# Nanobody mutations against a stress responsive alpha/beta barrel protein

The target, a stress responsive alpha/beta barrel protein from Prolixibacter (possibly one domain of it): MINHTVLFKMKDFDSSSAKKEAIEKLTAALLNLKNEISELKHIEVNQHYTLDAPSFDICLVTHFENIDDLDVYRVHPEHLKVIDLVKELTTERAAVDFNF

The starting binder, a nanobody of 125 residues: QVQLVESGGGSVQAGGSLRLSCAASGQTSSIYIMGWFRQAPGKEREGVAALIVKIGGTYYADSVKGRFTVSLDNAKNTVYLQMNSLKPEDTALYYCAATSSFSAFFIFDSEFSYWGQGTQVTVSA

In silico complex, binder last:
């Protein structure tokens, strides 16, 4: 199987309340991908334990049977909608893909 | 290594069309994503359009959806950006970019390893 793990850093927001809302919005959009994309076998979304994280704010973990299914996921219409939200809300991304 | 050469920039009136080309050379078989970024004066560089080379899946920024089309000629290792219904807001320096990273995303320029020098597009009202 393939593990696709992604970290996101949120943009600066005017308040802690605005940042919390943005994290919740992105988290909900990510978790909903499991309902829409059959190739997505597992999803976890966790946030840094404080809103003032010194590095990354969100950790996404996803599982796929193989690399071809990961490619299908990347261009899936529902995933492309999440890309637009990531562009709006985040400033930095890092990722690692590994076999397990 | 990979080298990218853009062409096709220029000046056009609003409503016009331009077609940008980007020829890739070198170790082109390792390329995962090819695409286009742009930078307007005083703005951050933004992703415009990109495709996954293996499967032809495409991404478009909302500001260009329905007006711009990205395509690939695999035989020539050349990516194209057809720009229709151009607006003054499309005025920018356009960069071809590529990456071999399977972990890369369409929109973050920091995840792209190879860059052209850029070609200017100017759209007058």
């Amino acid at each position: 199987m393939i593990n696709h793990t992604v970290l996101f850093k949120m943009k600066d927001f005017d308040s802690s309340s605005a940042k919390k809302e943005a994290i919740e919005k992105l988290t909900a959009a990510l978790l909903n991908l499991k309902n829409e994309i059959s190739e997505l076998k597992h999803i976890e979304v966790n946030q840094h334990y404080t809103l003032d994280a010194p590095s990354f704010d969100i950790c996404l973990v996803t599982h796929f049977e193989n690399i071809d299914d990961l490619d299908v996921y990347r261009v899936h219409p529902e995933h492309l909608k999440v890309i637009d939200l990531v562009k709006e809300l985040t400033t930095e991304r890092a990722a690692v893909d590994f076999n397990f | 290594q990979v080298q990218l050469v853009e062409s096709g920039g220029g000046s056009v009136q609003a409503g016009g069309s331009l077609r940008l080309s980007c020829a890739a050379s070198g170790q082109t078989s390792s390329i995962y994503i090819m695409g286009w970024f742009r930078q307007a004066p005083g703005k951050e560089r933004e992703g415009v359009a990109a495709l996954i080379v293996k499967i032809g899946g495409t991404y478009y920024a909302d500001s260009v959806k329905g007006r711009f089309t990205v395509s690939l000629d695999n035989a020539k290792n050349t990516v194209y950006l057809q720009m229709n219904s151009l607006k003054p807001e499309d005025t920018a320096l356009y960069y071809c970019a590529a990456t071999s990273s399977f972990s890369a995303f369409f929109i973050f320029d920091s995840e792209f390893s190879y860059w052209g020098q850029g070609t200017q597009v100017t759209v007058s009202a």

The site spans helices and strands of the target. The helices present nonpolar V75, L80, I83 and V86 among D71, R74, H79, D84 and K87, while the strands contribute E92, R93, A95 and D97, close to the loop residue T90. Numbering runs sequentially along each chain and follows no antibody scheme.

All structures and binding effects here are computed, not measured. Each candidate is made from the working design, the best so far, and compared with it.

## I52W + Y59K + S103W

What does I52W + Y59K + S103W do to the interaction with the target?

It is predicted to loosen the interaction. In the binder's CDR2, I52 rests against target R74 and V75, and Y59 against I83. In CDR3, S103 hydrogen-bonds to target R93 and D97. The tryptophans may crowd the interface, but the candidate cannot be placed reliably and no single mutation can be blamed. The starting binder stays.

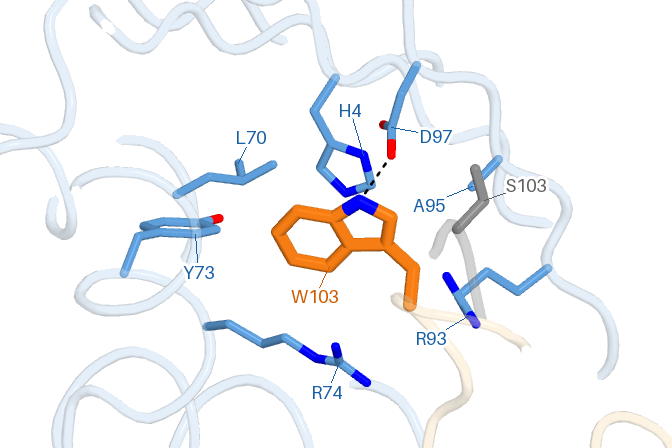
S103W, with the old side chain gray, the new one orange, and target residues including R93, A95 and D97 blue. Throughout, dashed lines are the polar contacts of just the one model drawn; the discussion ignores those that don't recur across predictions.

## F108I

How does F108I change binding to the target?

It erodes predicted binding and is dropped. The binder's F108, in CDR3, lies against target V86 and R93. Isoleucine is also hydrophobic, but its shorter, branched shape may be a poor substitute for a flat ring beside arginine. Its own contacts are uncertain.

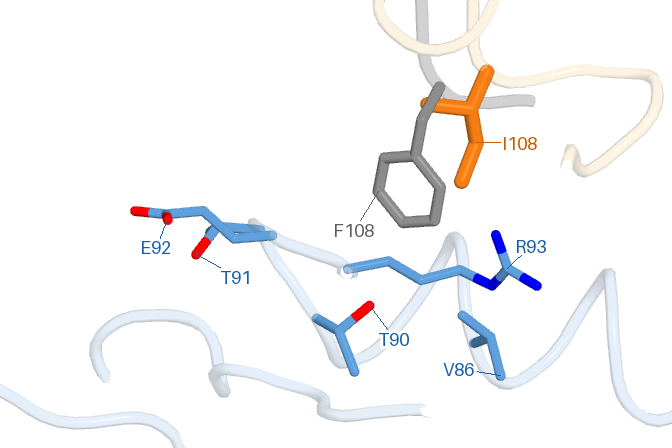
F108I beside target V86, E92 and R93.

## F106E

What effect does F106E have on affinity for the target?

Predicted affinity decreases. The binder's F106, in CDR3, covers V75 and I83 on the target's helices. No dependable arrangement emerges with glutamate, plausibly because a charge is costly to bury against nonpolar side chains. F106 stays.

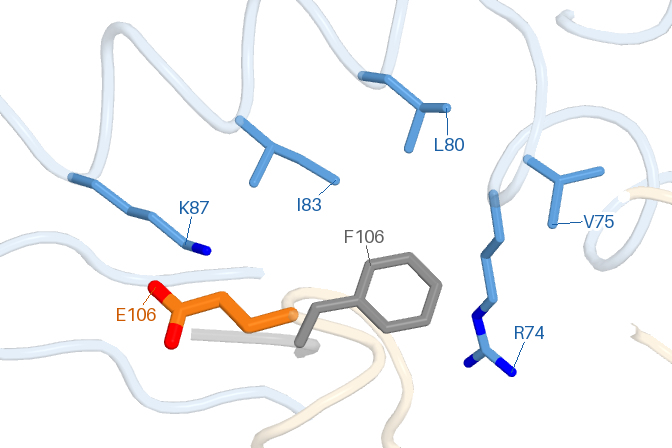
F106E near target V75, L80 and I83.

## F108K

What happens to the interaction with F108K?

It loosens in the prediction, so the mutation is discarded. Lysine removes the binder's ring from target V86 and R93 and could bring a positive charge close to that arginine. Repulsion is only a possible explanation, since the model does not settle on a complex.

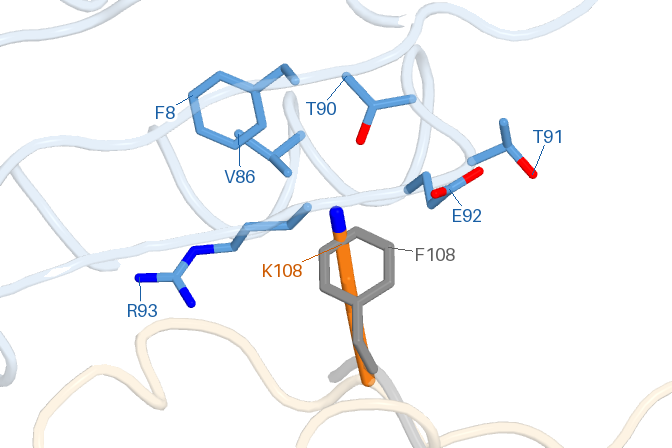
F108K overlaid on the earlier design's pose, near target V86 and R93.

## Y32F

How does binding respond to Y32F?

Binding is computed to weaken. The binder's Y32, in CDR1, both touches and hydrogen-bonds to target D71 and R74. Phenylalanine lacks only the hydroxyl, which suggests that this group matters, although the candidate's placement is uncertain. Y32 is kept.

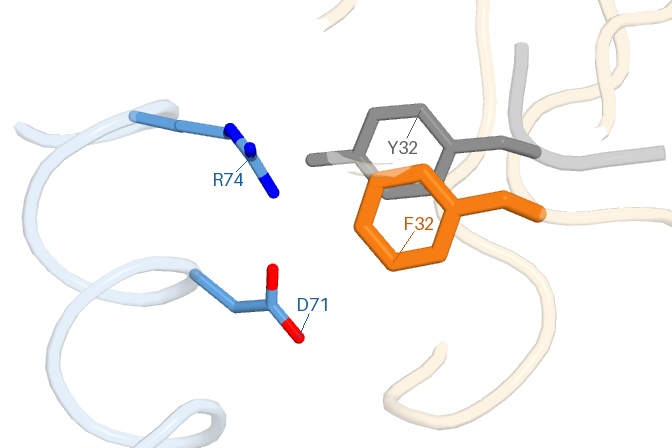
Y32F beside target D71 and R74.

## G57M

How does G57M affect affinity?

Affinity is expected to fall. The binder's G57, in CDR2, only grazes target V75. Methionine might seem a natural partner for valine, but it yields no trustworthy complex. There may be too little room, or the loop may need glycine's flexibility. G57 remains.

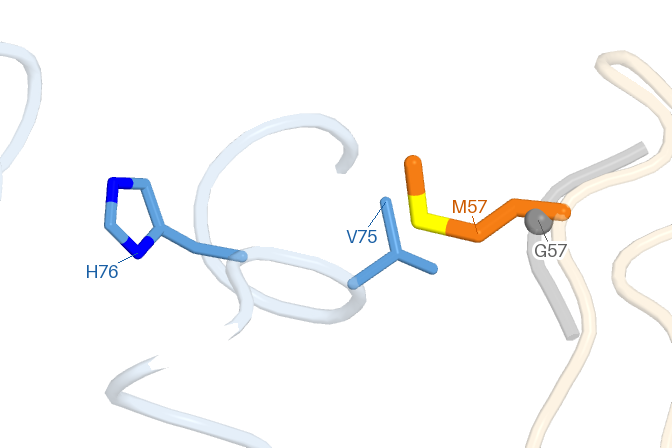
G57M overlaid on the earlier design's pose, near target V75 and H76.

## F105L

What does F105L do to the interaction?

It is predicted to tighten the interaction. The binder's F105, in CDR3, touches target H79, I83, V86 and R93, whereas leucine keeps just I83 and R93. The lost contacts do not explain the gain; perhaps a smaller side chain lets the loop sit more comfortably between helix and strand. L105 enters the working design.

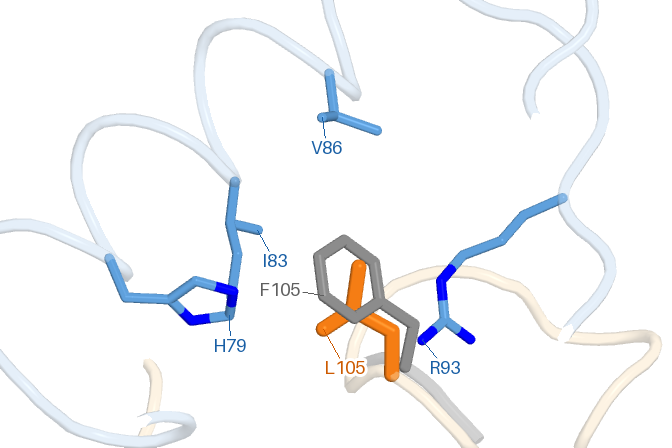
F105L among target H79, I83, V86 and R93.

## T58V + F102V + F108I

How does T58V + F102V + F108I change binding?

It sharply erodes predicted binding and is set aside. The binder's T58, in CDR2, brushes target V75 and L80. In CDR3, the F102 backbone hydrogen-bonds to target R74, and F108 now touches E92 as well as V86 and R93. The new contacts are unknown. F108I was unfavorable alone earlier, but its share here cannot be separated.

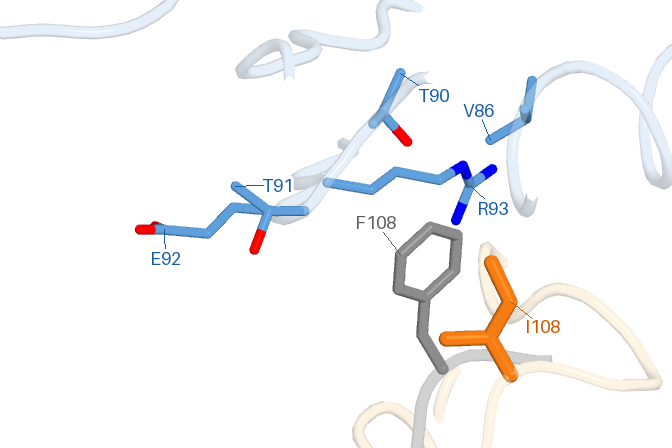
F108I, one of this candidate's mutations, near target V86, E92 and R93.

## F108Y with L105

What effect does F108Y have on the affinity of the working design?

Predicted affinity decreases steeply. Tyrosine preserves the ring that the binder lays against target V86, E92 and R93, yet the complex becomes uncertain. The added hydroxyl needs space and a partner, which this version of the loop may not provide. F108 stays.

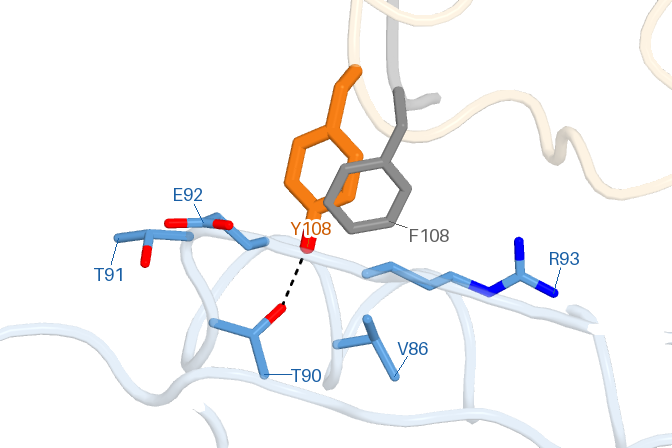
F108Y near target V86, T90, E92 and R93.

## L105E

What happens to the interaction with L105E?

It tightens in the prediction. Like leucine, the binder's glutamate lies against target I83 and R93, and it adds a salt bridge to R74. An acid plausibly suits a spot flanked by arginines. Elsewhere, binder F106 trades target I83 for L80, and binder K65 loses its salt bridge to target D84. E105 is carried forward.

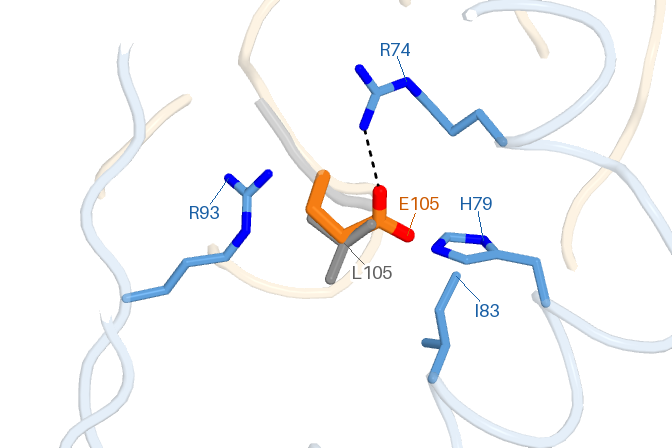
L105E among target R74, H79, I83 and R93.

## F108Y with E105

How does binding respond to F108Y now that the binder carries E105?

Binding is computed to weaken greatly. The binder's Y108 hydrogen-bonds to target T90 and stays against R93, but gives up the contacts F108 makes with V86 and E92. The new bond apparently does not repay that loss in this setting. The working design is unchanged.

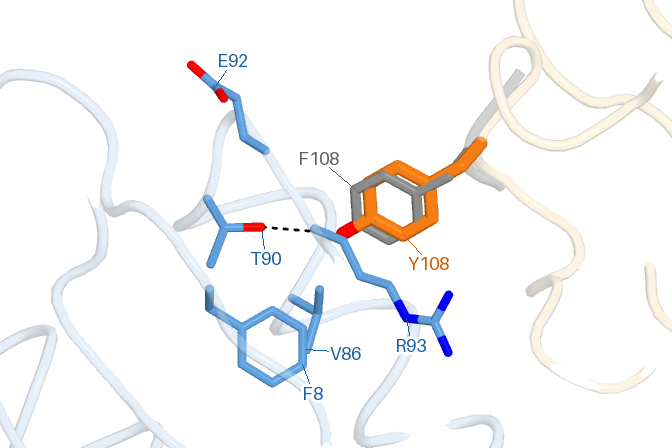
F108Y with target V86, T90, E92 and R93.

## E105M

How does E105M affect affinity?

Affinity is expected to fall. The binder's methionine keeps target I83 and R93 and reaches V86, but cannot form the salt bridge to R74. Binder F106 swaps target V75 for I83, and binder K65 pairs with target D84 again. A polar tip at position 105 seems more useful than extra nonpolar contact, so E105 stays.

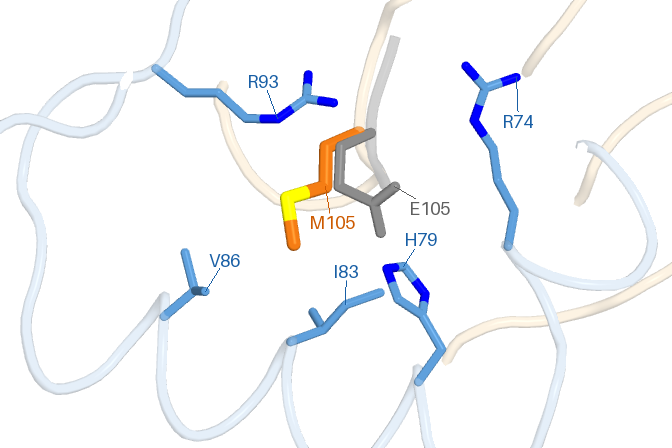
E105M among target R74, I83, V86 and R93.

## I107N

What does I107N do to the interaction?

It is predicted to loosen the interaction considerably. The binder's I107, in CDR3, leans on target I83 and K87. Asparagine offers less nonpolar surface and may find no compensating bond in this version of the loop, though its position cannot be established. The mutation is not adopted.

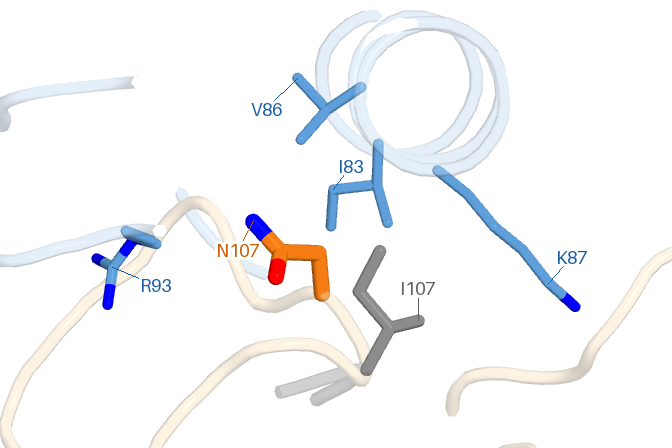
I107N overlaid on the earlier design's pose, near target I83 and K87.

## Y32K + E105N + F106R

How does Y32K + E105N + F106R change binding?

It severely erodes predicted binding and is discarded. Binder Y32, E105 and F106 all engage target R74, through hydrogen bonding, a salt bridge and close contact respectively. Removing an acid and adding positive charges around an arginine is probably unfavorable. With no reliable structure, the individual effects remain unresolved.

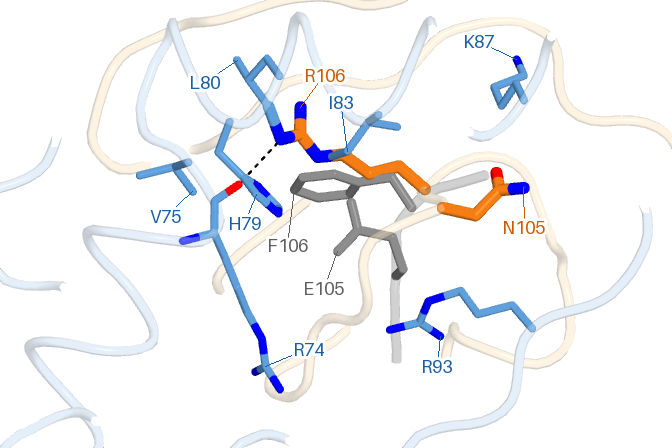
F106R and E105N near target R74, V75, L80, I83 and R93.

## Y32F + K54G + F102V

What effect does Y32F + K54G + F102V have on affinity?

Predicted affinity decreases markedly. The binder loses the Y32 hydroxyl at target D71 and R74, the salt bridge from K54 in CDR2 to target D68, and the F102 ring against target D97. Only Y32F has been tested alone, so the others' roles are unclear, as is the candidate's placement. None is kept.

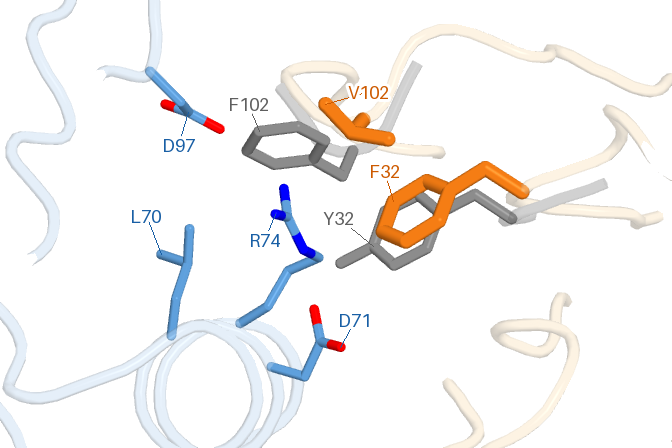
Y32F and F102V near target D71, R74 and D97.

## I107N + F108Y + E111D

What happens to the interaction with I107N + F108Y + E111D?

It tightens in the prediction, and all three mutations join the working design. The binder's N107 lets go of target K87 but stays against I83 and hydrogen-bonds to its backbone. Binder Y108 leaves target V86 to lie along K87, T91, E92 and R93, hydrogen-bonding to the T90 side chain and the backbone of T90 and E92. Binder D111, also in CDR3, keeps the salt bridge that E111 makes to target R93.

Elsewhere, binder Y59 gains a hydrogen bond to target D84, and binder F106 regains target I83. The salt bridges from binder E46 to target K87 and from binder E105 to target R74 disappear. Since I107N and F108Y are each unfavorable alone, the mutations seem to cooperate, perhaps by reseating the loop.

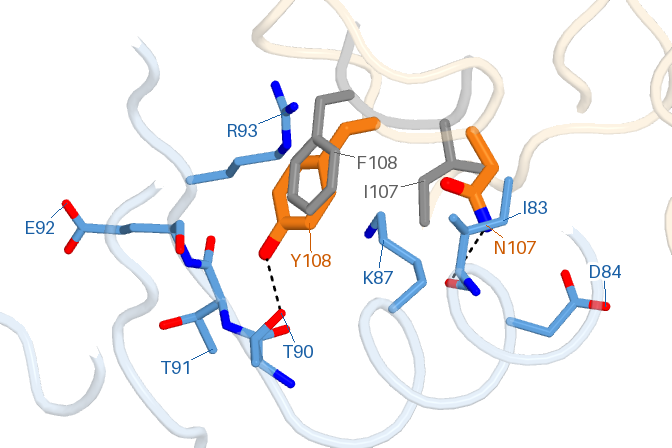
F108Y and I107N with target I83, K87, T90, E92 and R93.

## G57R

How does binding respond to G57R?

Binding is computed to weaken greatly, so G57 stays. Arginine puts a long, charged side chain where the binder's glycine only skims target V75, and the complex cannot be modelled with confidence. As with methionine, crowding or a strained CDR2 backbone could be responsible.

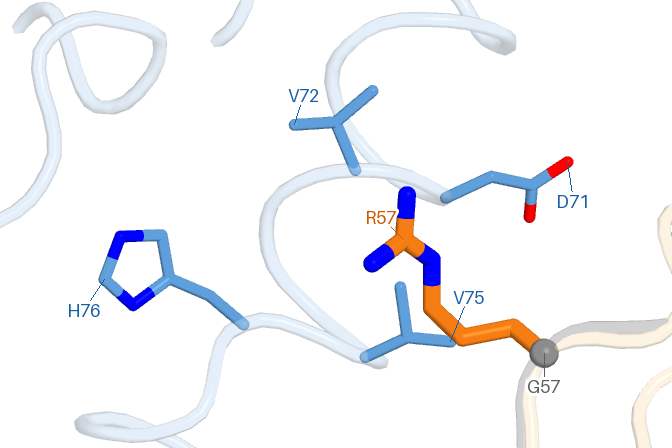
G57R overlaid on the earlier design's pose, near target D71 and V75.

## N107I

How does N107I affect affinity?

Affinity is expected to fall sharply. Isoleucine restores the binder's contact with target K87 but forfeits the hydrogen bond to the I83 backbone. Binder Y59 also loses target L80, I83 and D84, while the salt bridges from binder E46 and E105 return without rescuing the candidate. This isolates N107 as important alongside Y108 and D111, and it is retained.

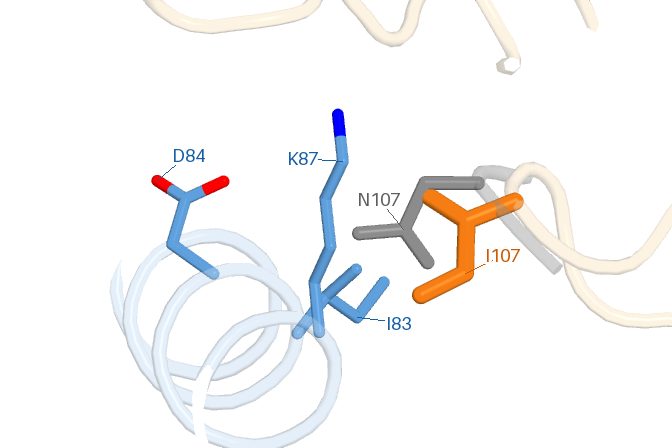
N107I beside target I83, D84 and K87.

## E105Y + F106E + D111Y

What does E105Y + F106E + D111Y do to the interaction?

It is predicted to loosen the interaction drastically. Binder E105 now hydrogen-bonds to target H79, F106 covers R74, V75, L80 and I83, and D111 pairs with R93. The candidate replaces both acids with bulky rings and the ring with an acid, and yields no credible complex. Any of these could contribute, and the working design stands.

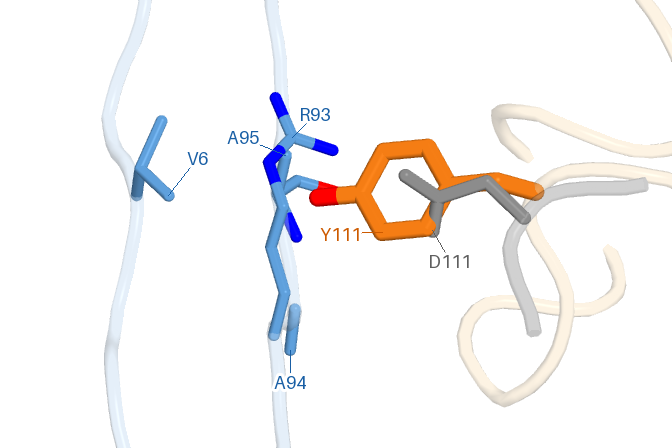
D111Y overlaid on the earlier design's pose, near target R93 and A95.

## The resulting design

The best design overall: QVQLVESGGGSVQAGGSLRLSCAASGQTSSIYIMGWFRQAPGKEREGVAALIVKIGGTYYADSVKGRFTVSLDNAKNTVYLQMNSLKPEDTALYYCAATSSFSAEFNYDSDFSYWGQGTQVTVSA

It differs from the start by F105E + I107N + F108Y + E111D, all in CDR3. Its predicted binding is far better, and its interface is modelled with confidence.

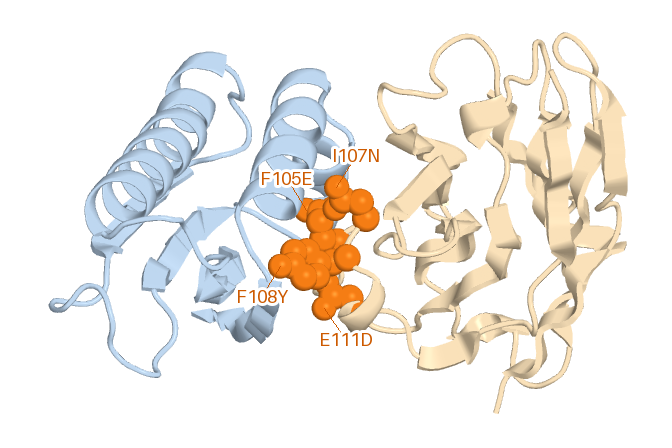
The final complex, with the target pale blue, the binder pale orange and the side chains that differ from the start as orange spheres.

## What this target wants from a binder

On the helices, the predictions favor a hydrophobic ring at binder position 106 to cover target V75, L80 and I83, and tyrosine at 32 to hydrogen-bond to target D71 and R74. Binder I52 and Y59 add to this surface, while S103 and the backbones of F102 and A104 supply hydrogen bonds to target R74, R93 or D97. None of those supporting positions is tested alone.

Between helix and strand, the predictions favor glutamate at binder position 105 over leucine, methionine or phenylalanine. Its polar partner can be target R74 or H79, so a particular salt bridge seems dispensable.

Toward the strand, they favor binder N107, Y108 and D111 as a set: an amide for the target's I83 backbone, a hydroxyl-bearing ring along T90 to R93, and an acid for R93. The separate contribution of D111 is unknown. Without the set, I107 and F108 fare better than the single replacements tried.

The predictions argue against long side chains at binder position 57, an acid at 106, isoleucine or lysine at 108, removal of the Y32 hydroxyl, and the introduction of N107 or Y108 on its own.